# Reshaping a nanobody against nucleoside 2-deoxyribosyltransferase

The target is nucleoside 2-deoxyribosyltransferase, an enzyme that moves deoxyribose between nucleobases.

Target sequence: MKIYFSHPTFTFRTDTEEFCIKMIREKFNDIEKIFNPLKYGLKHDVRSFIHESDAVVGMAISEKFTFLVQNEMKEGKKWGADLYTIRVQNKEKIGEIEEGMPKEIQKLSKEESDKFTNELMKKNRESFWSLLLGKHGSRF

Starting nanobody: QVQLQESGGGLVQAGGSLRLSCVASGRISPGNLMVWFRQAPGKERKFVAAIYVDSTYYAESVKGRFTISRDNAKNTVHLQMNSLKPEDTAVYYCHSLSFSTGLQYWGKGTQVTVSS

Structure prediction before any mutation:
Amino acid sequence: MKIYFSHPTFTFRTDTEEFCIKMIREKFNDIEKIFNPLKYGLKHDVRSFIHESDAVVGMAISEKFTFLVQNEMKEGKKWGADLYTIRVQNKEKIGEIEEGMPKEIQKLSKEESDKFTNELMKKNRESFWSLLLGKHGSRF
Amino acid sequence: QVQLQESGGGLVQAGGSLRLSCVASGRISPGNLMVWFRQAPGKERKFVAAIYVDSTYYAESVKGRFTISRDNAKNTVHLQMNSLKPEDTAVYYCHSLSFSTGLQYWGKGTQVTVSS
Repeated sequence: MKIYFSHPTFTFRTDTEEFCIKMIREKFNDIEKIFNPLKYGLKHDVRSFIHESDAVVGMAISEKFTFLVQNEMKEGKKWGADLYTIRVQNKEKIGEIEEGMPKEIQKLSKEESDKFTNELMKKNRESFWSLLLGKHGSRF
Repeated sequence: QVQLQESGGGLVQAGGSLRLSCVASGRISPGNLMVWFRQAPGKERKFVAAIYVDSTYYAESVKGRFTISRDNAKNTVHLQMNSLKPEDTAVYYCHSLSFSTGLQYWGKGTQVTVSS
């Protein structure tokens, strides 16, 4: 089973990302591969990874799907992948993996997604530095 | 596909000022994270400043001396560098990341040399 993990780029190289990957490995027993898009290190067309996947697991943050995540989940569904959702309120409040793309979760427009991302990065300067420098001080 | 081109580098005496520009060949928006990095000879590439929507971020070593700004109408990002020091000598690189697509781009760099 091949799985694409769709999550916002500002969550790359975070403890939240790691925890969600562990949850995916525990939920699905016959995993061949988890495609995890890398912050700034994506050297491949992620659409091809989504098209190869049997499932797409999308991260919703504060009951919202960012524009990137919802588009990746839609692409996966278009190519026959099963959809799953992880609801993240913060790094200490992460829900179980749910089937589908719950309709009550808000789908942000591109502009709303940019504004939401900007506000989260203002509140969480450590997440901003994690995005730019990586968890272990890696660079772009 | 977006291409980034830096300009405005050169030789300047310590205490002087330079203004770098980064022009994108394709449309960039406030939703693109625009970053300046610099790389001194024999050193690793280091973060200098970033702008995202209405937020700016600076490395501690440049706070109060450098100002990042964006002109969306001209697809341009600027780095105003004041009170320059010899340790600011580096190749300065412009970088773009789109949060909506995950795509990222690098410029070719512009040399800044600060003489004592």

Numbering runs sequentially along each chain, not by an antibody scheme. The site is mostly helical, passing from the target's polar Lys110, Asp114 and Asn118 to its greasier Met121, Phe128, Trp129 and Leu132, with Thr9, Phe67 and Leu68 alongside. All structures and binding outcomes here are computed, and none has been measured.

Every replacement is in the binder, and each design is compared with the current lead, initially the starting nanobody.

## Design 1

Ala50 to Val with Tyr57 to Phe is predicted to weaken the interaction. Both original CDR2 residues rest on the target's Phe128. The variant gives no reliable pose, so we cannot separate the added bulk from the missing hydroxyl.

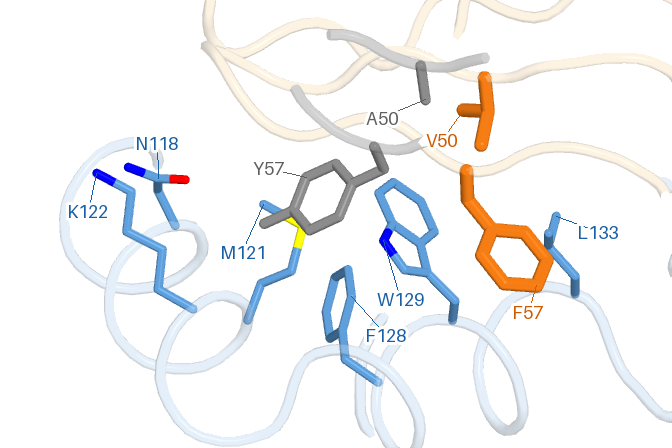
Ala50 to Val and Tyr57 to Phe near the target's Met121, Phe128 and Trp129, with old side chains gray, new ones orange and target residues blue. These views use one predicted model apiece and draw its polar contacts as dashes; the description keeps to bonds found in a majority of the models.

## Design 2

Val53 to His appears to leave predicted binding about the same. This CDR2 valine touches the target's Asp114 and Asn118, while histidine reaches only Asn118. The pose shifts and the binder's Tyr52, Asp54 and Ser55 lose hydrogen bonds, so those bonds may be dispensable.

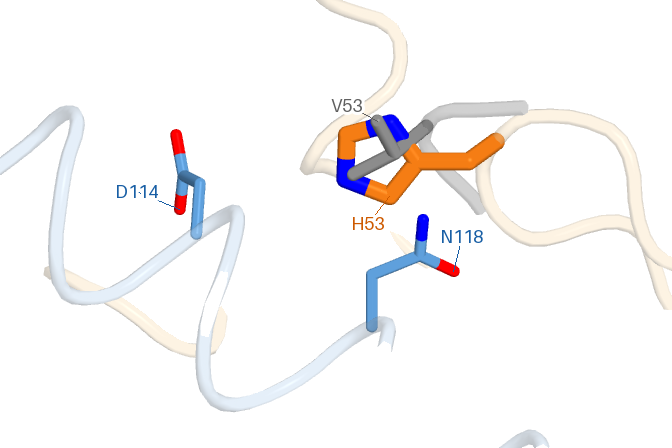
Val53 to His beside the target's Asp114 and Asn118.

## Design 3

With Leu97 to Val, the binder is expected to bind less avidly than the current lead. In CDR3, leucine lies against the target's Tyr40. Valine may be too short to replace it, though the pose is too uncertain to tell.

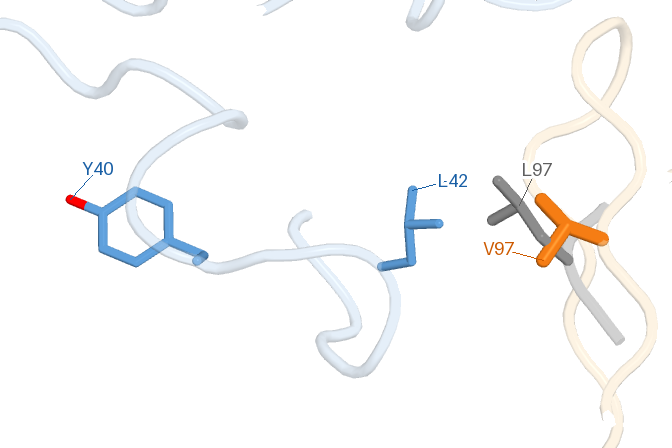
Leu97 to Val near the target's Tyr40 and Leu42.

## Design 4

Gly31 to Tyr with Tyr57 to Phe favours the modelled interaction, and this becomes the current lead. In CDR1, glycine only grazes the target's Asp114, whereas tyrosine lies across Asp114, Lys115 and Asn118, plausibly filling empty space. Residue 57 moves from the target's Phe128 to Arg125 and Trp129.

In the shifted pose, the binder's Ser100 hydrogen-bonds to the target's Asp114 and, backbone to backbone, to Leu68. The binder's Phe47 gains a backbone bond to the target's Gly137. Neither replacement can take sole credit.

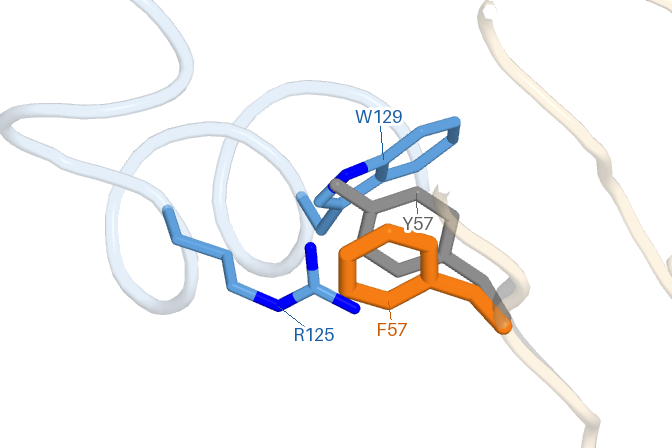
Tyr57 to Phe by the target's Arg125 and Trp129, with the old binder laid onto the new pose.

## Design 5

The variant combining Leu33 to Phe, Leu97 to Ile and Thr101 to Ser shows greatly reduced predicted binding. The two leucines, in CDR1 and CDR3, only brush the target, while Thr101 sits against the target's Phe67 and Lys110. With no dependable pose, the cause stays open.

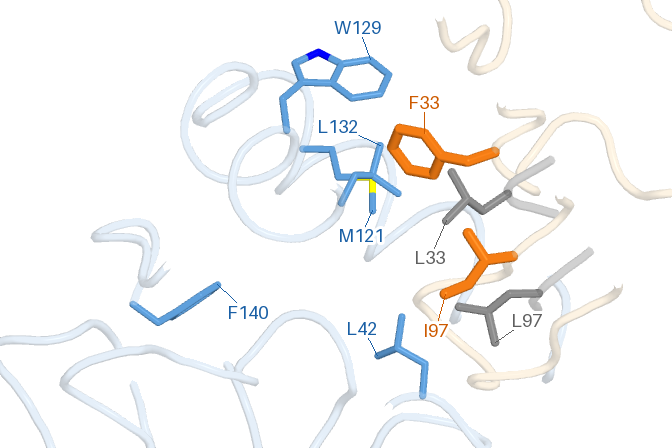
Leu33 to Phe and Leu97 to Ile near the target's Leu42, Leu132 and Phe140.

## Design 6

Together, Tyr52 to Thr, Phe57 to Leu and Leu97 to Tyr weaken the computed interaction. In CDR2, Tyr52 covers the target's Asn118 and Met121, but threonine only skims Phe128. Leu57 keeps the target's Trp129 and loses Arg125. The pose shifts, and Tyr97 hydrogen-bonds to the target's Thr9, which perhaps cannot repay the lost aromatic packing.

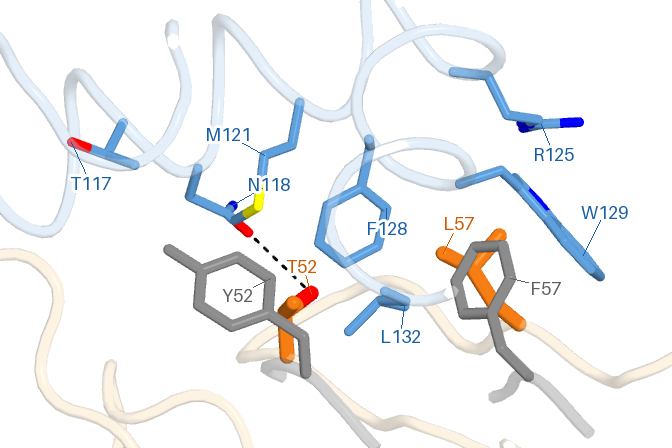
Tyr52 to Thr and Phe57 to Leu near the target's Asn118, Met121, Arg125 and Trp129.

## Design 7

Val53 to Lys with Ser100 to Thr appears to impair modelled binding. Lysine touches the target's Asn118, as valine does. In CDR3, Thr100 keeps the backbone bond to the target's Leu68 but only packs against Ser113 and Asp114, giving up serine's hydrogen bond. The neighbouring Thr101 loses the target's Phe67 and Lys110, so disturbing this loop may be the cost.

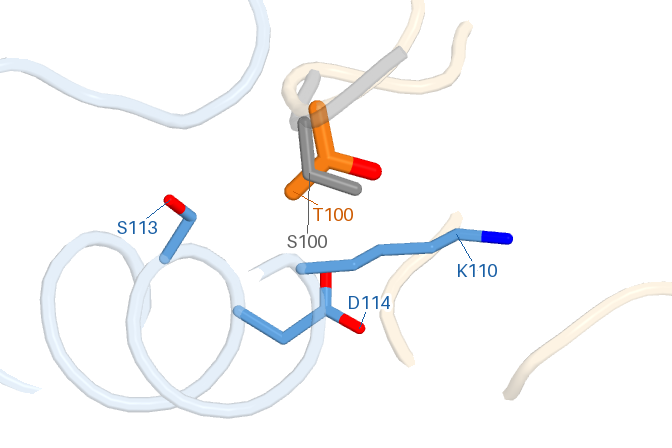
Ser100 to Thr beside the target's Lys110, Ser113 and Asp114.

## Design 8

A binder carrying Tyr31 to Thr, Tyr52 to Phe and Gly102 to Leu is predicted to bind about as avidly as the current lead. In a shifted pose, Thr31 trades broad packing for hydrogen bonds to the target's Lys110 and Asp114. Phe52 stays on the target's Asn118, and CDR3's Leu102 settles onto Leu68, which glycine hardly reaches. Gains and losses may cancel.

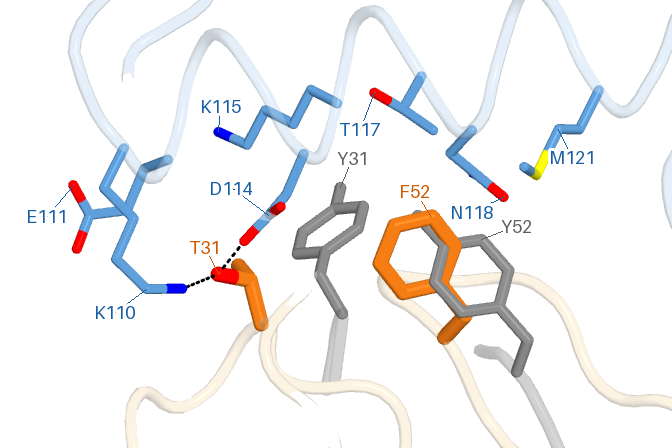
Tyr31 to Thr and Tyr52 to Phe near the target's Lys110, Asp114, Thr117 and Asn118.

## Design 9

Under Tyr31 to Leu, Tyr52 to Asp and Ser100 to Leu, the predicted interaction is strongly disfavoured, and no credible pose emerges. Two packing rings and a hydrogen-bonding hydroxyl disappear together. Aspartate might also be unwelcome near the target's Met121 and acidic Asp114.

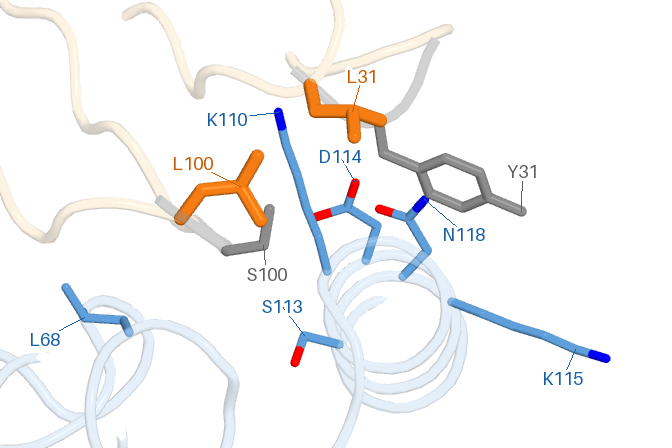
Tyr31 to Leu and Ser100 to Leu near the target's Leu68, Asp114, Lys115 and Asn118.

## Design 10

The Phe57 to Asn and Ser100 to His variant shows much poorer computed binding. Asparagine offers little nonpolar surface for the target's Trp129, and histidine's rigid ring may not fit where serine bonds to Asp114. Both ideas are conjecture, since the pose is unresolved.

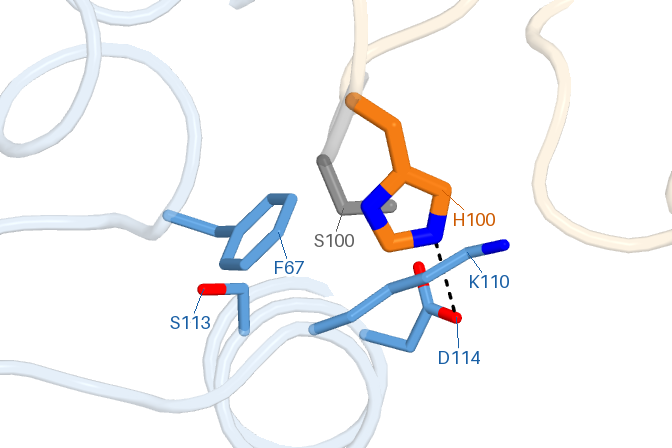
Ser100 to His near the target's Phe67, Lys110, Ser113 and Asp114.

## Design 11

Phe57 to Ile with Leu97 to Ile leaves the predicted interaction essentially alone. Ile57 keeps the target's Trp129 and exchanges Arg125 for Leu133, while Ile97 finds Phe140. The binder's Ser55 gains a hydrogen bond to Trp129 as its Phe47 loses the one to Gly137. Position 57 evidently can manage without a ring.

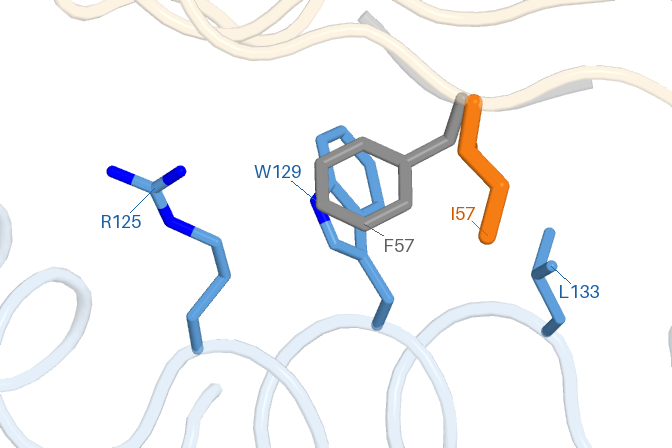
Phe57 to Ile by the target's Arg125, Trp129 and Leu133.

## Design 12

Tyr52 to Phe with Phe57 to His appears to have little effect on modelled binding. Phe52 retains the target's Asn118 and Met121 and adds Thr117, Phe128 and Trp129, while His57 lies on Trp129 and Leu133. The hydroxyl at 52 again seems optional, and the extra contacts bring no net gain.

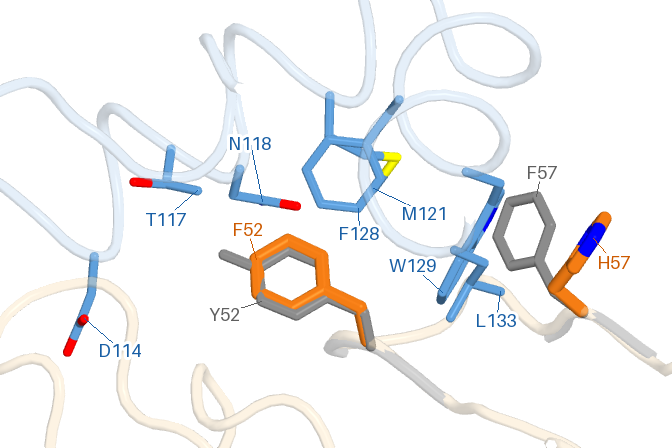
Tyr52 to Phe and Phe57 to His near the target's Asn118, Met121, Trp129 and Leu133.

## Design 13

With Thr56 to Tyr, the binder is expected to bind more avidly, and it becomes the current lead. This CDR2 position goes from grazing the target's Arg125 to hydrogen-bonding it through the binder's backbone. The binder's Asp54 forms a salt bridge with the target's Lys122, and its Phe47 swaps the Gly137 bond for packing on Trp129. The new ring makes no evident contact, so it may work by repositioning the loop.

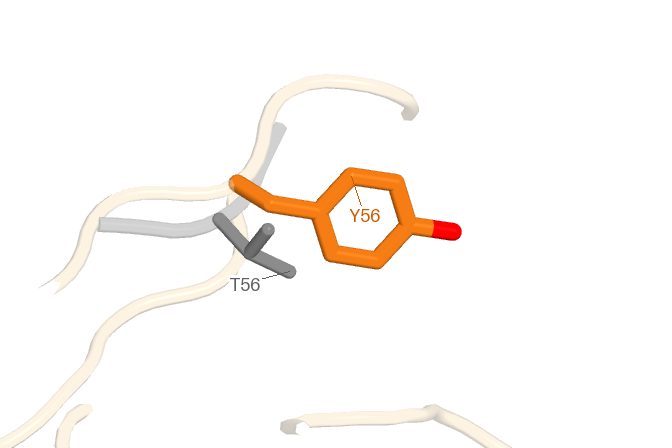
Thr56 to Tyr, with no target residue close enough to draw.

## Design 14

Pro30 to Ile, Ser55 to Thr and Ser100 to Gln together favour the predicted interaction, giving a new current lead. Gln100 gives up serine's bonds but packs against the target's Phe67, Lys110 and Ser113, hydrogen-bonding to Thr117 and the Ser113 backbone. A long, flexible side chain with a polar tip plausibly suits this mixed surface.

In CDR2, Thr55 rests on the target's Met121, whereas serine only brushes Arg125. Neither residue at CDR1 position 30 makes a lasting contact. The three contributions cannot be separated.

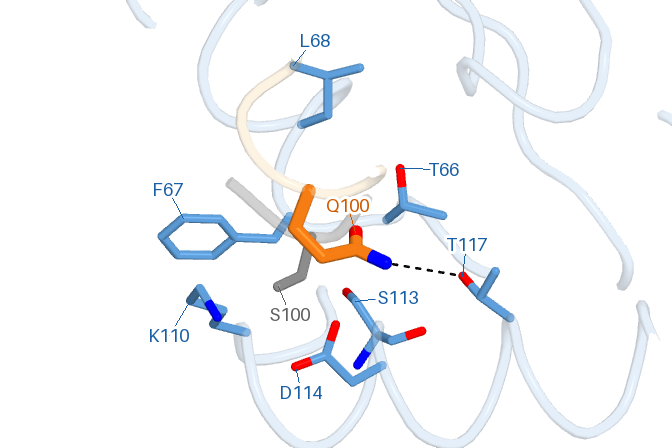
Ser100 to Gln among the target's Phe67, Lys110, Ser113 and Thr117.

## Design 15

The Tyr31 to Ile variant shows sharply reduced predicted binding. Tyrosine spans the target's Asp114 and Lys115, but isoleucine touches only Asp114. Farther away, the binder's Val35 loses the target's Leu132, and its Thr55 and Phe57 lose Met121, despite new bonds from Tyr52 to Asp114. Isoleucine has neither tyrosine's reach nor threonine's hydroxyl, which may explain the drop.

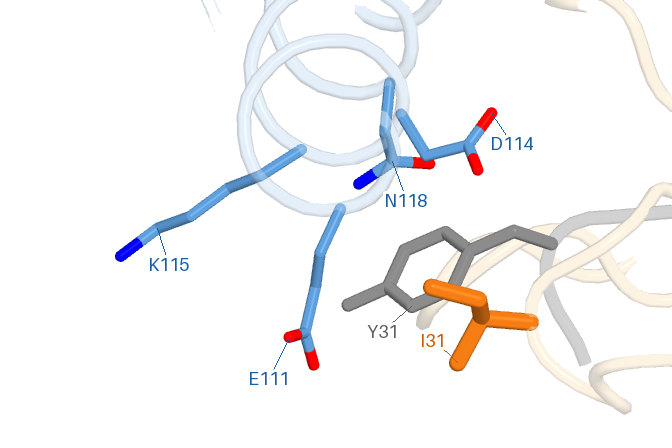
Tyr31 to Ile beside the target's Asp114, Lys115 and Asn118.

## What the predictions favour

Design 14 is the best overall, with a confidently modelled interface and far better predicted binding than the start. It carries Pro30 to Ile, Gly31 to Tyr, Ser55 to Thr, Thr56 to Tyr, Tyr57 to Phe and Ser100 to Gln.

Final nanobody: QVQLQESGGGLVQAGGSLRLSCVASGRISIYNLMVWFRQAPGKERKFVAAIYVDTYFYAESVKGRFTISRDNAKNTVHLQMNSLKPEDTAVYYCHSLSFQTGLQYWGKGTQVTVSS

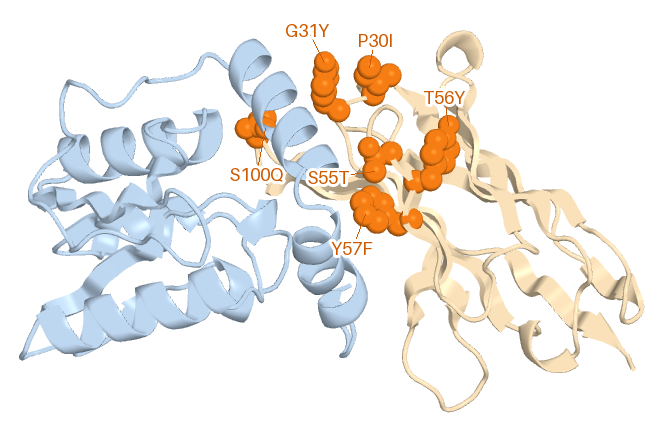
The final complex, with the target pale blue, the binder pale orange and side chains that differ from the start as orange spheres.

The predictions favour tyrosine at binder position 31 over the target's Asp114 and Lys115, a ring at 52 against Asn118 and Met121, and glutamine at 100 reaching Ser113 and Thr117. They favour Tyr56 in a CDR2 loop whose backbone meets the target's Arg125 and whose Asp54 pairs with Lys122.

The target's hydrophobic patch around Phe128, Trp129 and Leu132 is covered by the binder's Phe57 and the unvaried Val35, Phe47 and Phe99. Isoleucine or histidine at 57 is tolerated in the combinations tried.

The clearest things to avoid are isoleucine at 31 and valine at 97. Threonine or aspartate at 52, asparagine at 57, and threonine, leucine or histidine at 100 are also suspect, though each appears only alongside other replacements.